A leucine on a helix of the target lay at the heart of this binding site, ringed by aromatic and aliphatic side chains of a nanobody. The target was the G domain of the Escherichia coli GTPase Era. Every structure and outcome described here came from a model's prediction, not from an experiment.

Target sequence: YCGFIAIVGRPNVGKSTLLNKLLGQKISITSRKAQTTRHRIVGIHTEGAYQAIYVDTPGLHMEEKRAINRLMNKAASSSIGDVELVIFVVEGTRWTPDDEMVLNKLREGKAPVILAVNKVDNVQEKADLLPHLQFLASQMNFLDIVPISAETGLNVDTIAAIVRKHLPE

Starting nanobody: QLQLQESGPGLVKPSETLSLTCTVSGGSVSSSGTYWGWIRQPPGKGLEWIGHIDNNERTYYNPSLENRVTISVDTSKNQFSLKLSSVTAADTAVYYCARVGLRIGGSYHRGQGTLVTVSS

A model of the two together, with the target as the first chain:
């Protein structure tokens, strides 16, 4: 089982922290050719027969797919297709114009999107999360909406389980 | 029409378990695309999310309440409940149950609330 999983969101919502928890703190790959290359891989998680290739965009161009497949040493096997699942990370009850920009791009895509509502453990802000979840649910058809804390690992296993279900054979 | 009614003891002793039930009428606790939640408002303070449960019985709890919270559903009685263990005076609040509709045209409904005082 192998596929591309996108993690997207505005800066500082906790994407890197979530990714590191999903990877078990093994590797976050930033290409040494990032200034001159189209390598979009931010991490690879392998567990048994399952391999999740995390990328930073909900859509990959054909040359990016080929470059990633070559980096993964997949030349003798079938190439990996389009992004299978998008993880849209947002921060608690905070919704900004930058979040709307990400959302608008996701509305243009075809991949299923789960919403990861991060930082629900923020002790400096006492907020009623429930009306905010209703507001978020009205923005597009999300496959799932999962409150998480990437820093502590809260409900990250729920995200990981959804990822595994969306990895094609 | 959907209605939510909180019920339970108004007085709980410190170190004991606060137990509340929300009775749902005009709808079903097993409806898909729905969260059933609990919130509270301590005297003179803002609303605080306690937790919620989805229609697949996955639970989501406010980490600031640690592992003291349990939310469950009783489909035979069309109810969902809150248990908050090891209470202190800081848990004195008006407690509300709520429904979050996650489908297009869904809405947010909140009960009238019930005061729970933690006192000897």
């Amino acid at each position: 089982y192998c596929g591309f999983i996108a993690i997207v969101g505005r800066p500082n919502v906790g994407k890197s922290t979530l990714l590191n928890k999903l990877l078990g703190q093994k590797i976050s790959i930033t290409s040494r050719k990032a200034q001159t290359t189209r390598h979009r891989i931010v991490g690879i998680h392998t567990e048994g027969a399952y391999q999740a290739i995390y990328v930073d965009t909900p859509g990959l161009h054909m040359e990016e797919k080929r470059a990633i497949n070559r980096l993964m040493n997949k030349a003798a096997s079938s190439s990996i297709g389009d992004v299978e699942l998008v993880i849209f990370v947002v921060e608690g009850t905070r919704w900004t114009p930058d979040d709307e920009m990400v959302l608008n791009k996701l509305r243009e895509g075809k991949a299923p999107v789960i919403l990861a509502v991060n930082k629900v453990d923020n002790v400096q802000e006492k907020a009623d999360l429930l009306p905010h979840l209703q507001f978020l649910a009205s923005q597009m058809n999300f496959l799932d909406i999962v409150p998480i804390s990437a820093e502590t690992g809260l409900n990250v296993d729920t995200i990981a389980a959804i990822v595994r279900k969306h990895l094609p054979e | 029409q959907l209605q939510l009614q909180e019920s339970g003891p108004g007085l709980v002793k410190p170190s004991e378990t606060l137990s509340l039930t929300c009775t749902v009428s005009g709808g079903s606790v097993s409806s898909s695309g729905t969260y059933w939640g609990w919130i509270r408002q301590p005297p003179g303070k803002g609303l605080e999310w306690i937790g919620h449960i989805d229609n697949n019985e996955r639970t989501y709890y406010n980490p600031s309440l640690e592992n003291r919270v349990t939310i469950s559903v009783d489909t035979s009685k069309n109810q969902f409940s809150l248990k908050l263990s090891s209470v202190t005076a800081a848990d004195t609040a008006v407690y509300y149950c709520a429904r979050v509709g996650l489908r297009i045209g869904g809405s947010y409904h909140r009960g009238q609330g019930t005061l729970v005082t933690v006192s000897s």

Numbering ran sequentially along each chain, not by an antibody scheme, and every residue cited from 120 upward belonged to Era. The leucine, Leu130, met the binder's Trp49, His52, Val100 and Tyr108. Nearby, binder Arg58 formed a salt bridge with Era's Asp144.

Incorporating G101Q/S107H was predicted to boost affinity slightly. Both CDR3 positions only grazed Era's Gln134 before and after, with Gln101 also brushing Ala137. Binder Ile104 newly rested against Ser138, so the benefit may have come from a small adjustment of the loop. This variant became the parent sequence, the base for further replacements.

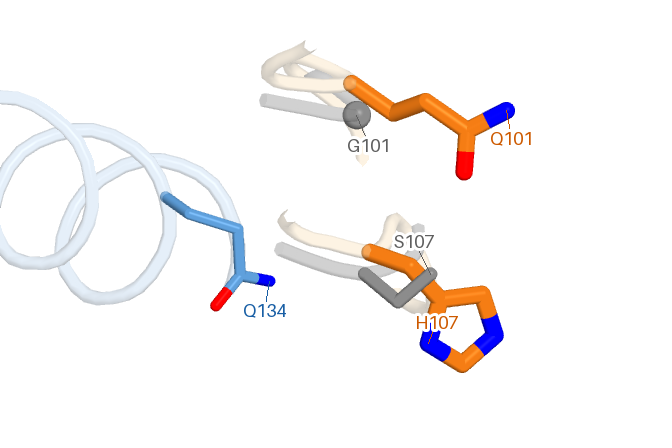
G101Q/S107H beside Era's Gln134, with old side chains in gray, new ones in orange and target residues in blue. In every panel, a dashed line is a polar contact in that particular model; some don't hold up in repeat predictions, and the text doesn't count them.

When the binder underwent Y35I/V100P, its complex was predicted to form far less readily. In the parent sequence, Tyr35 of CDR1 lay against Era's Leu133 and hydrogen-bonded to the Ile145 backbone, while Val100 of CDR3 met Leu130 and Gln134. The variant could not be placed reliably on Era, and neither replacement could be blamed separately.

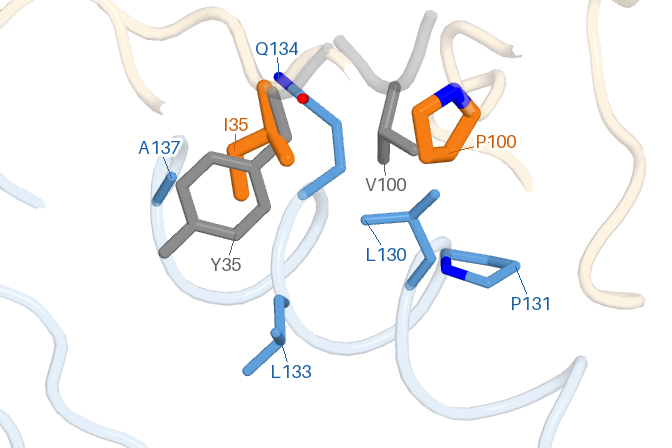
Y35I/V100P near Era's Leu130, Leu133 and Gln134, with the old binder laid onto the new pose.

Under V100P/H107G, predicted affinity moved sharply downward, and the binding geometry was again uncertain. His107 had only skimmed Era's Gln134, so suspicion fell on the proline shared with the previous variant. Proline restricts the backbone and lacks an amide hydrogen, which could have distorted the base of CDR3.

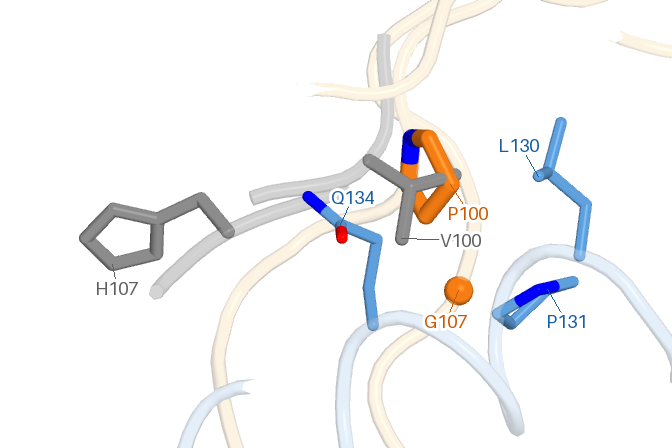
V100P/H107G near Era's Leu130, Pro131 and Gln134, with the old binder overlaid on the new pose.

Incorporating Y35K/A98M greatly reduced modelled affinity and left no dependable pose. Lysine brought a charge to a position facing Era's hydrophobic Leu133, and methionine added bulk where Ala98 of CDR3 had just reached Leu130. Either could have disrupted the fit.

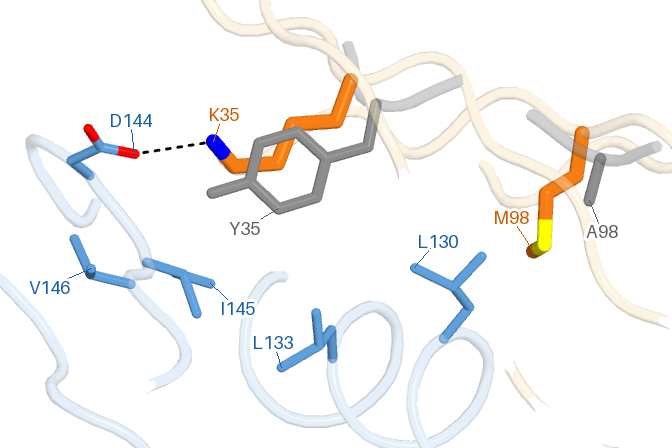
Y35K/A98M beside Era's Leu130, Leu133 and Ile145.

With Y60F, the complex was expected to form more readily. Tyr60 of CDR2 had lain across Era's Val146, Pro147 and Asn155, whereas phenylalanine concentrated on Pro147. The contacts alone did not explain the gain, but removing the hydroxyl may have avoided the cost of burying a polar group without a partner. Phe60 was carried forward.

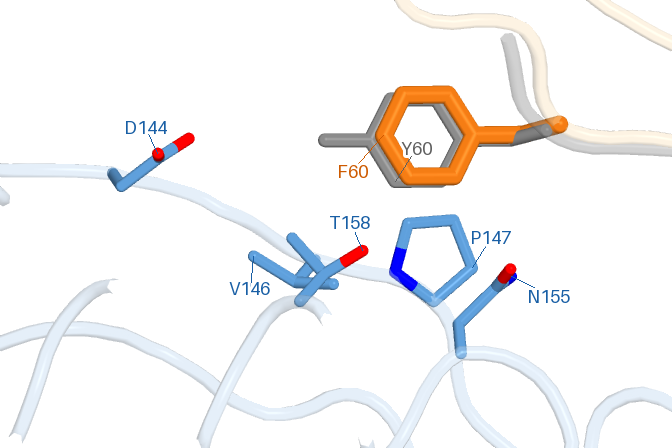
Y60F beside Era's Val146, Pro147 and Asn155.

Under L102F, computed affinity hardly moved. This CDR3 side chain exchanged Era's Ala137 for Ile145, and binder Ile104 lost touch with Ser138. One hydrophobic contact apparently substituted for another, and the parent sequence kept its leucine.

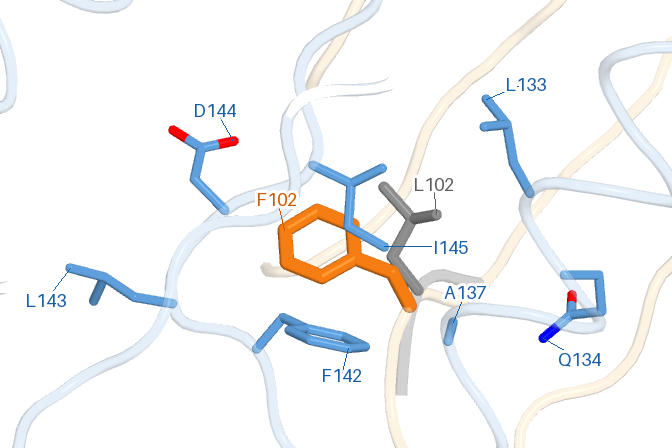
L102F among Era's Leu133, Ala137 and Ile145.

Incorporating F60K/H107S was predicted to reduce affinity severely, and no trustworthy pose emerged. His107 had offered only a glancing contact with Era's Gln134, but Phe60 had covered Pro147. Trading that ring for a flexible, charged chain seemed the likelier cause, although the pair left this unproven.

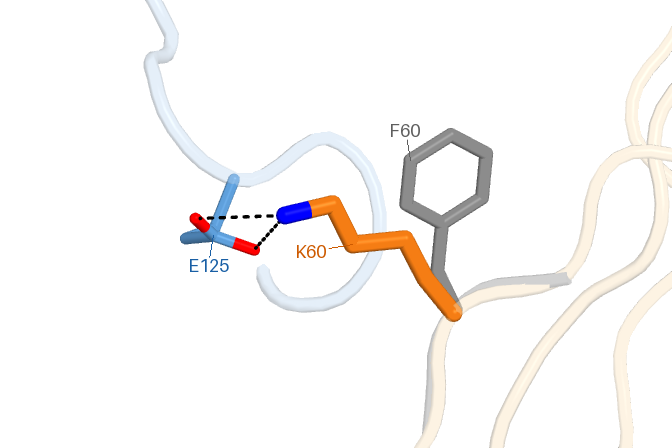
F60K with Era's Glu125, the old binder superimposed on the new pose.

When the binder underwent V100I/G106Y, the modelled complex formed far less readily, with no clear orientation. The backbone of Gly106 in CDR3 had hydrogen-bonded to Era's Gln134, and Val100 had fitted against Gln134 and Leu130. Both replacements added bulk at close quarters, and losing glycine may also have reshaped the loop.

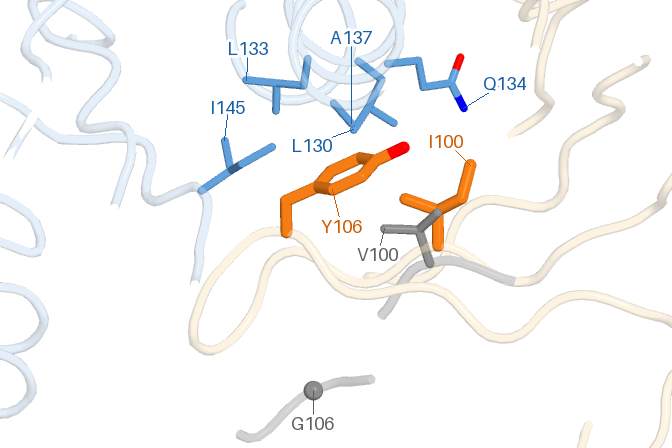
V100I/G106Y near Era's Leu130, Gln134 and Ala137, with the old binder laid onto the new pose.

Under V100A/I104N, predicted affinity moved downward. Alanine scarcely reached Era's Leu130 and Gln134, and asparagine found no lasting contact where Ile104 of CDR3 had nestled against Ser138, Met140 and Asn141. Neighboring contacts rearranged too. Both replacements removed nonpolar surface, a plausible reason for the loss.

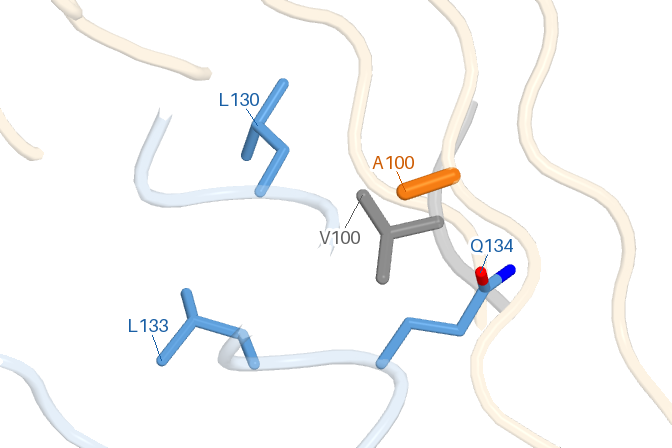
V100A beside Era's Leu130, Leu133 and Gln134.

Incorporating L102F/I104G greatly reduced computed affinity. Phe102 again shifted from Era's Ala137 to Ile145, while Gly104 retained only a faint touch on Asn141. New contacts from binder Tyr35 and Trp49 did not compensate. Because L102F alone had been roughly neutral, the missing isoleucine side chain was the probable cause.

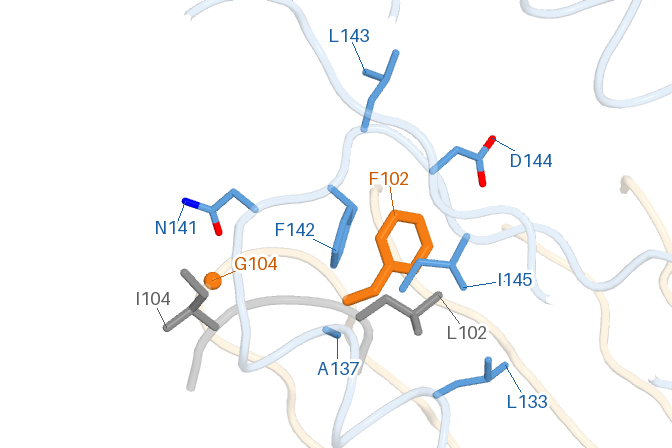
L102F/I104G near Era's Ala137, Asn141 and Ile145.

With I104V/H107S, the complex was predicted to form about as readily as before. Valine gave up Era's Asn141 but still lay against Ser138 and Met140, and its backbone hydrogen-bonded to that of Ala137. Ser107 brushed Gln134 as histidine had. A smaller branched, nonpolar residue thus seemed adequate at 104, though the parent sequence stayed unchanged.

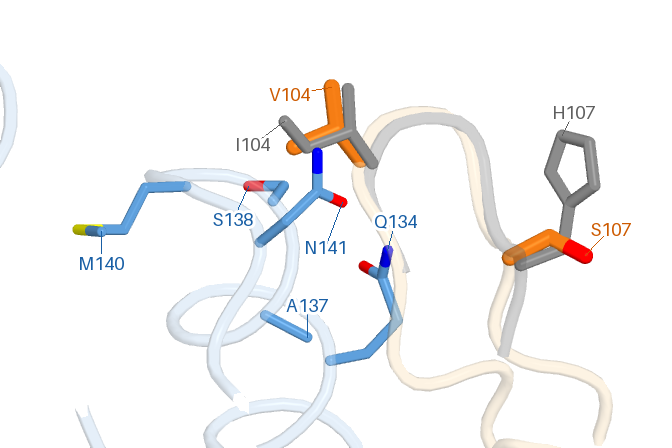
I104V/H107S beside Era's Gln134, Ala137, Ser138 and Met140.

Under F60S, modelled affinity fell. Serine gained a hydrogen bond to Era's Asn155 but abandoned Pro147, and binder Pro63 parted from Leu154. Aromatic rings stack well against proline, and the new polar bond, even with added contacts elsewhere, apparently could not replace that packing.

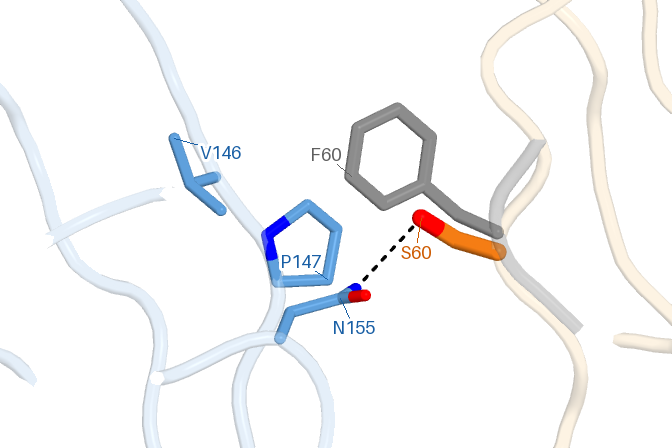
F60S beside Era's Val146, Pro147 and Asn155.

Incorporating Q101S/Y108M was expected to reduce affinity sharply, and the variant had no reliable placement. Gln101 had been peripheral, whereas Tyr108 of CDR3 had spread across Era's Leu130, Pro131 and Gln134. Losing that broad ring was a plausible cause, although an effect of Ser101 on loop shape could not be excluded.

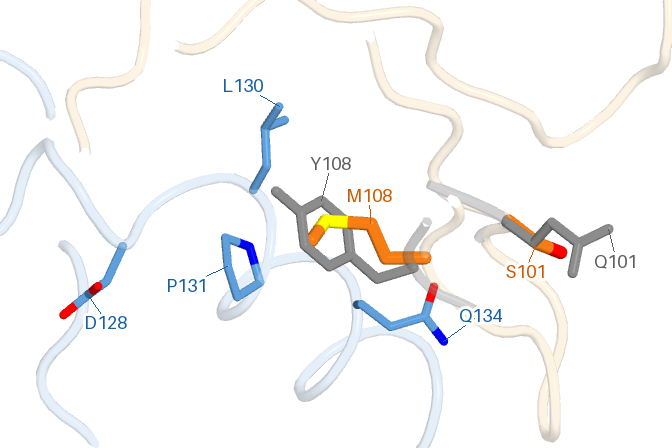
Q101S/Y108M near Era's Leu130, Pro131 and Gln134.

When the binder underwent R103Y/Y108M, its complex was predicted to form less readily. Position 103 of CDR3 stayed marginal near Era's Ala137, and methionine reached the same residues as Tyr108 had. Binder Glu48 gained a salt bridge to Lys126, while Ile104 lost Ser138. Both Met108 variants had now fared poorly, suggesting that a flexible chain was an imperfect substitute for the flat ring.

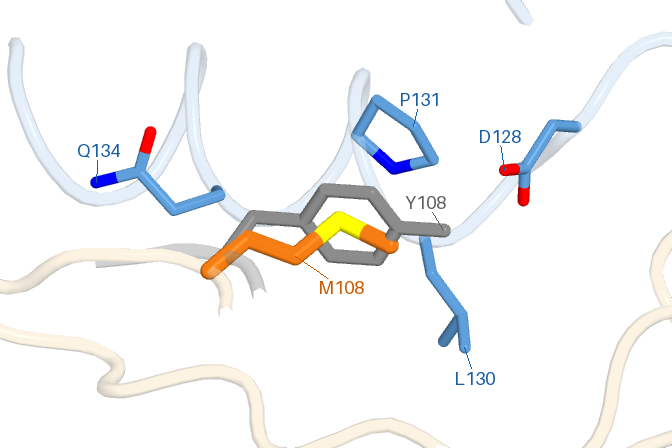
Y108M beside Era's Asp128, Leu130, Pro131 and Gln134.

Under Y35I/H107G, predicted affinity moved upward, and this variant became the parent sequence. Ile35 lost the tyrosine's hydrogen bond to Era's Ile145 and only grazed Leu130 and Leu133, while position 107 still skimmed Gln134. These contacts did not explain the gain, and neither replacement could be credited alone. Each had earlier accompanied V100P, however, which strengthened the case against that proline.

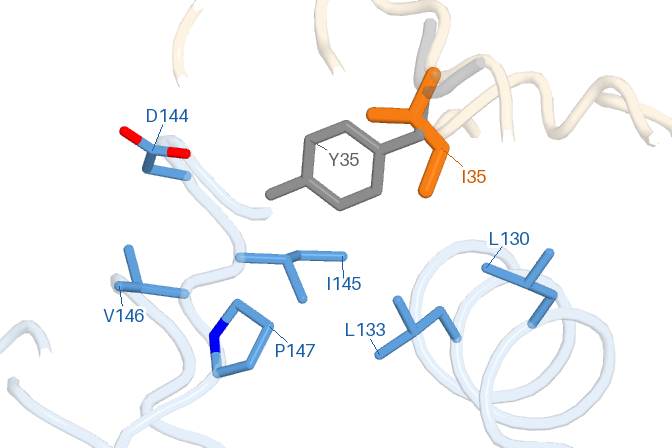
Y35I near Era's Leu130, Leu133 and Ile145.

Incorporating I104G greatly reduced modelled affinity. Contact with Era's Ser138, Met140 and Asn141 vanished, and the effect spread along CDR3: Leu102 left Leu133, Gly106 lost its hydrogen bond to Gln134, and Tyr108 left Leu130. This single replacement suggested that the side chain at 104 anchored the whole loop.

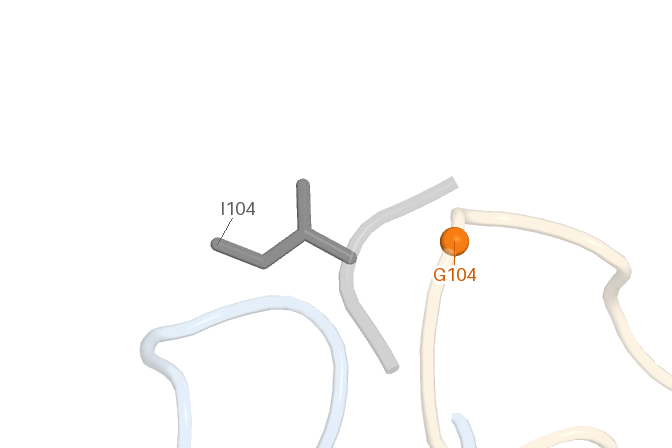
I104G with the old binder laid onto the new pose and no Era residue close enough to be drawn.

With F60Y/L102I, the complex was expected to form less readily. Tyr60 added Era's Val146 and Thr158 to the Pro147 and Asn155 contacts that Phe60 made in this parent sequence. Ile102 kept Ala137 but traded Leu133 for Ile145, and binder Ile104 lost Ser138. The result agreed with the earlier preference for phenylalanine, though Ile102 may have contributed.

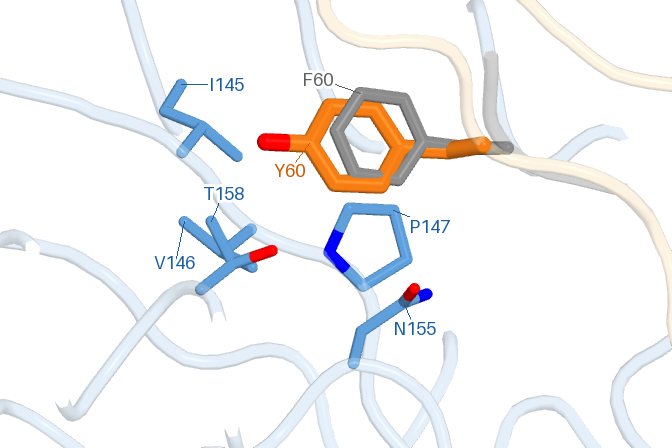
F60Y beside Era's Val146, Pro147, Asn155 and Thr158.

The best design overall therefore carried Y35I/Y60F/G101Q/S107G. It was predicted to bind far better than the starting nanobody, with moderate confidence in the modelled interface.

Final nanobody: QLQLQESGPGLVKPSETLSLTCTVSGGSVSSSGTIWGWIRQPPGKGLEWIGHIDNNERTFYNPSLENRVTISVDTSKNQFSLKLSSVTAADTAVYYCARVQLRIGGGYHRGQGTLVTVSS

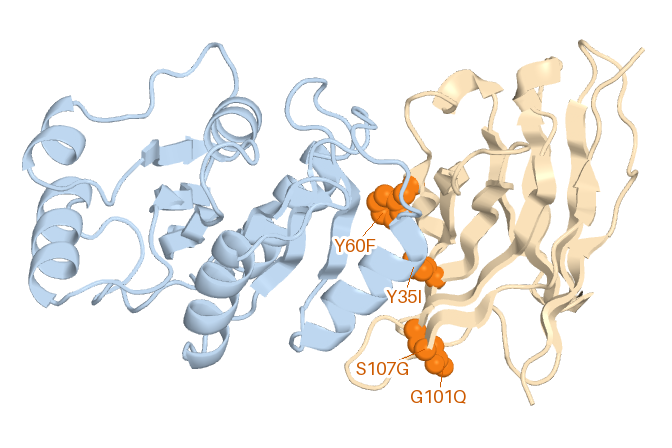
The final complex, with Era in pale blue, the binder in pale orange and side chains that differ from the start as orange spheres.

The predictions favored a binder that enclosed Era's Leu130 with Ile39, Trp49, His52, a compact valine at 100 and a tyrosine at 108, which in the final model also hydrogen-bonded to Asp128. They favored phenylalanine at 60 against Pro147, a branched nonpolar residue at 104 against Ser138 and Met140, and leucine or phenylalanine at 102. The salt bridge from Arg58 to Asp144 and the framework contact of Pro63 were present in the final model, but neither residue was varied. Position 107 accepted several residues, and isoleucine at 35 did well alongside Gly107.

The clearest things to avoid were glycine at 104 and serine at 60. Paired replacements also argued against proline at 100, lysine at 35 or 60, methionine at 108, and extra bulk around 100 and 106, where the binder's backbone met Gln134. Overall, the predictions rewarded well-fitted nonpolar packing more consistently than additional hydrogen bonds.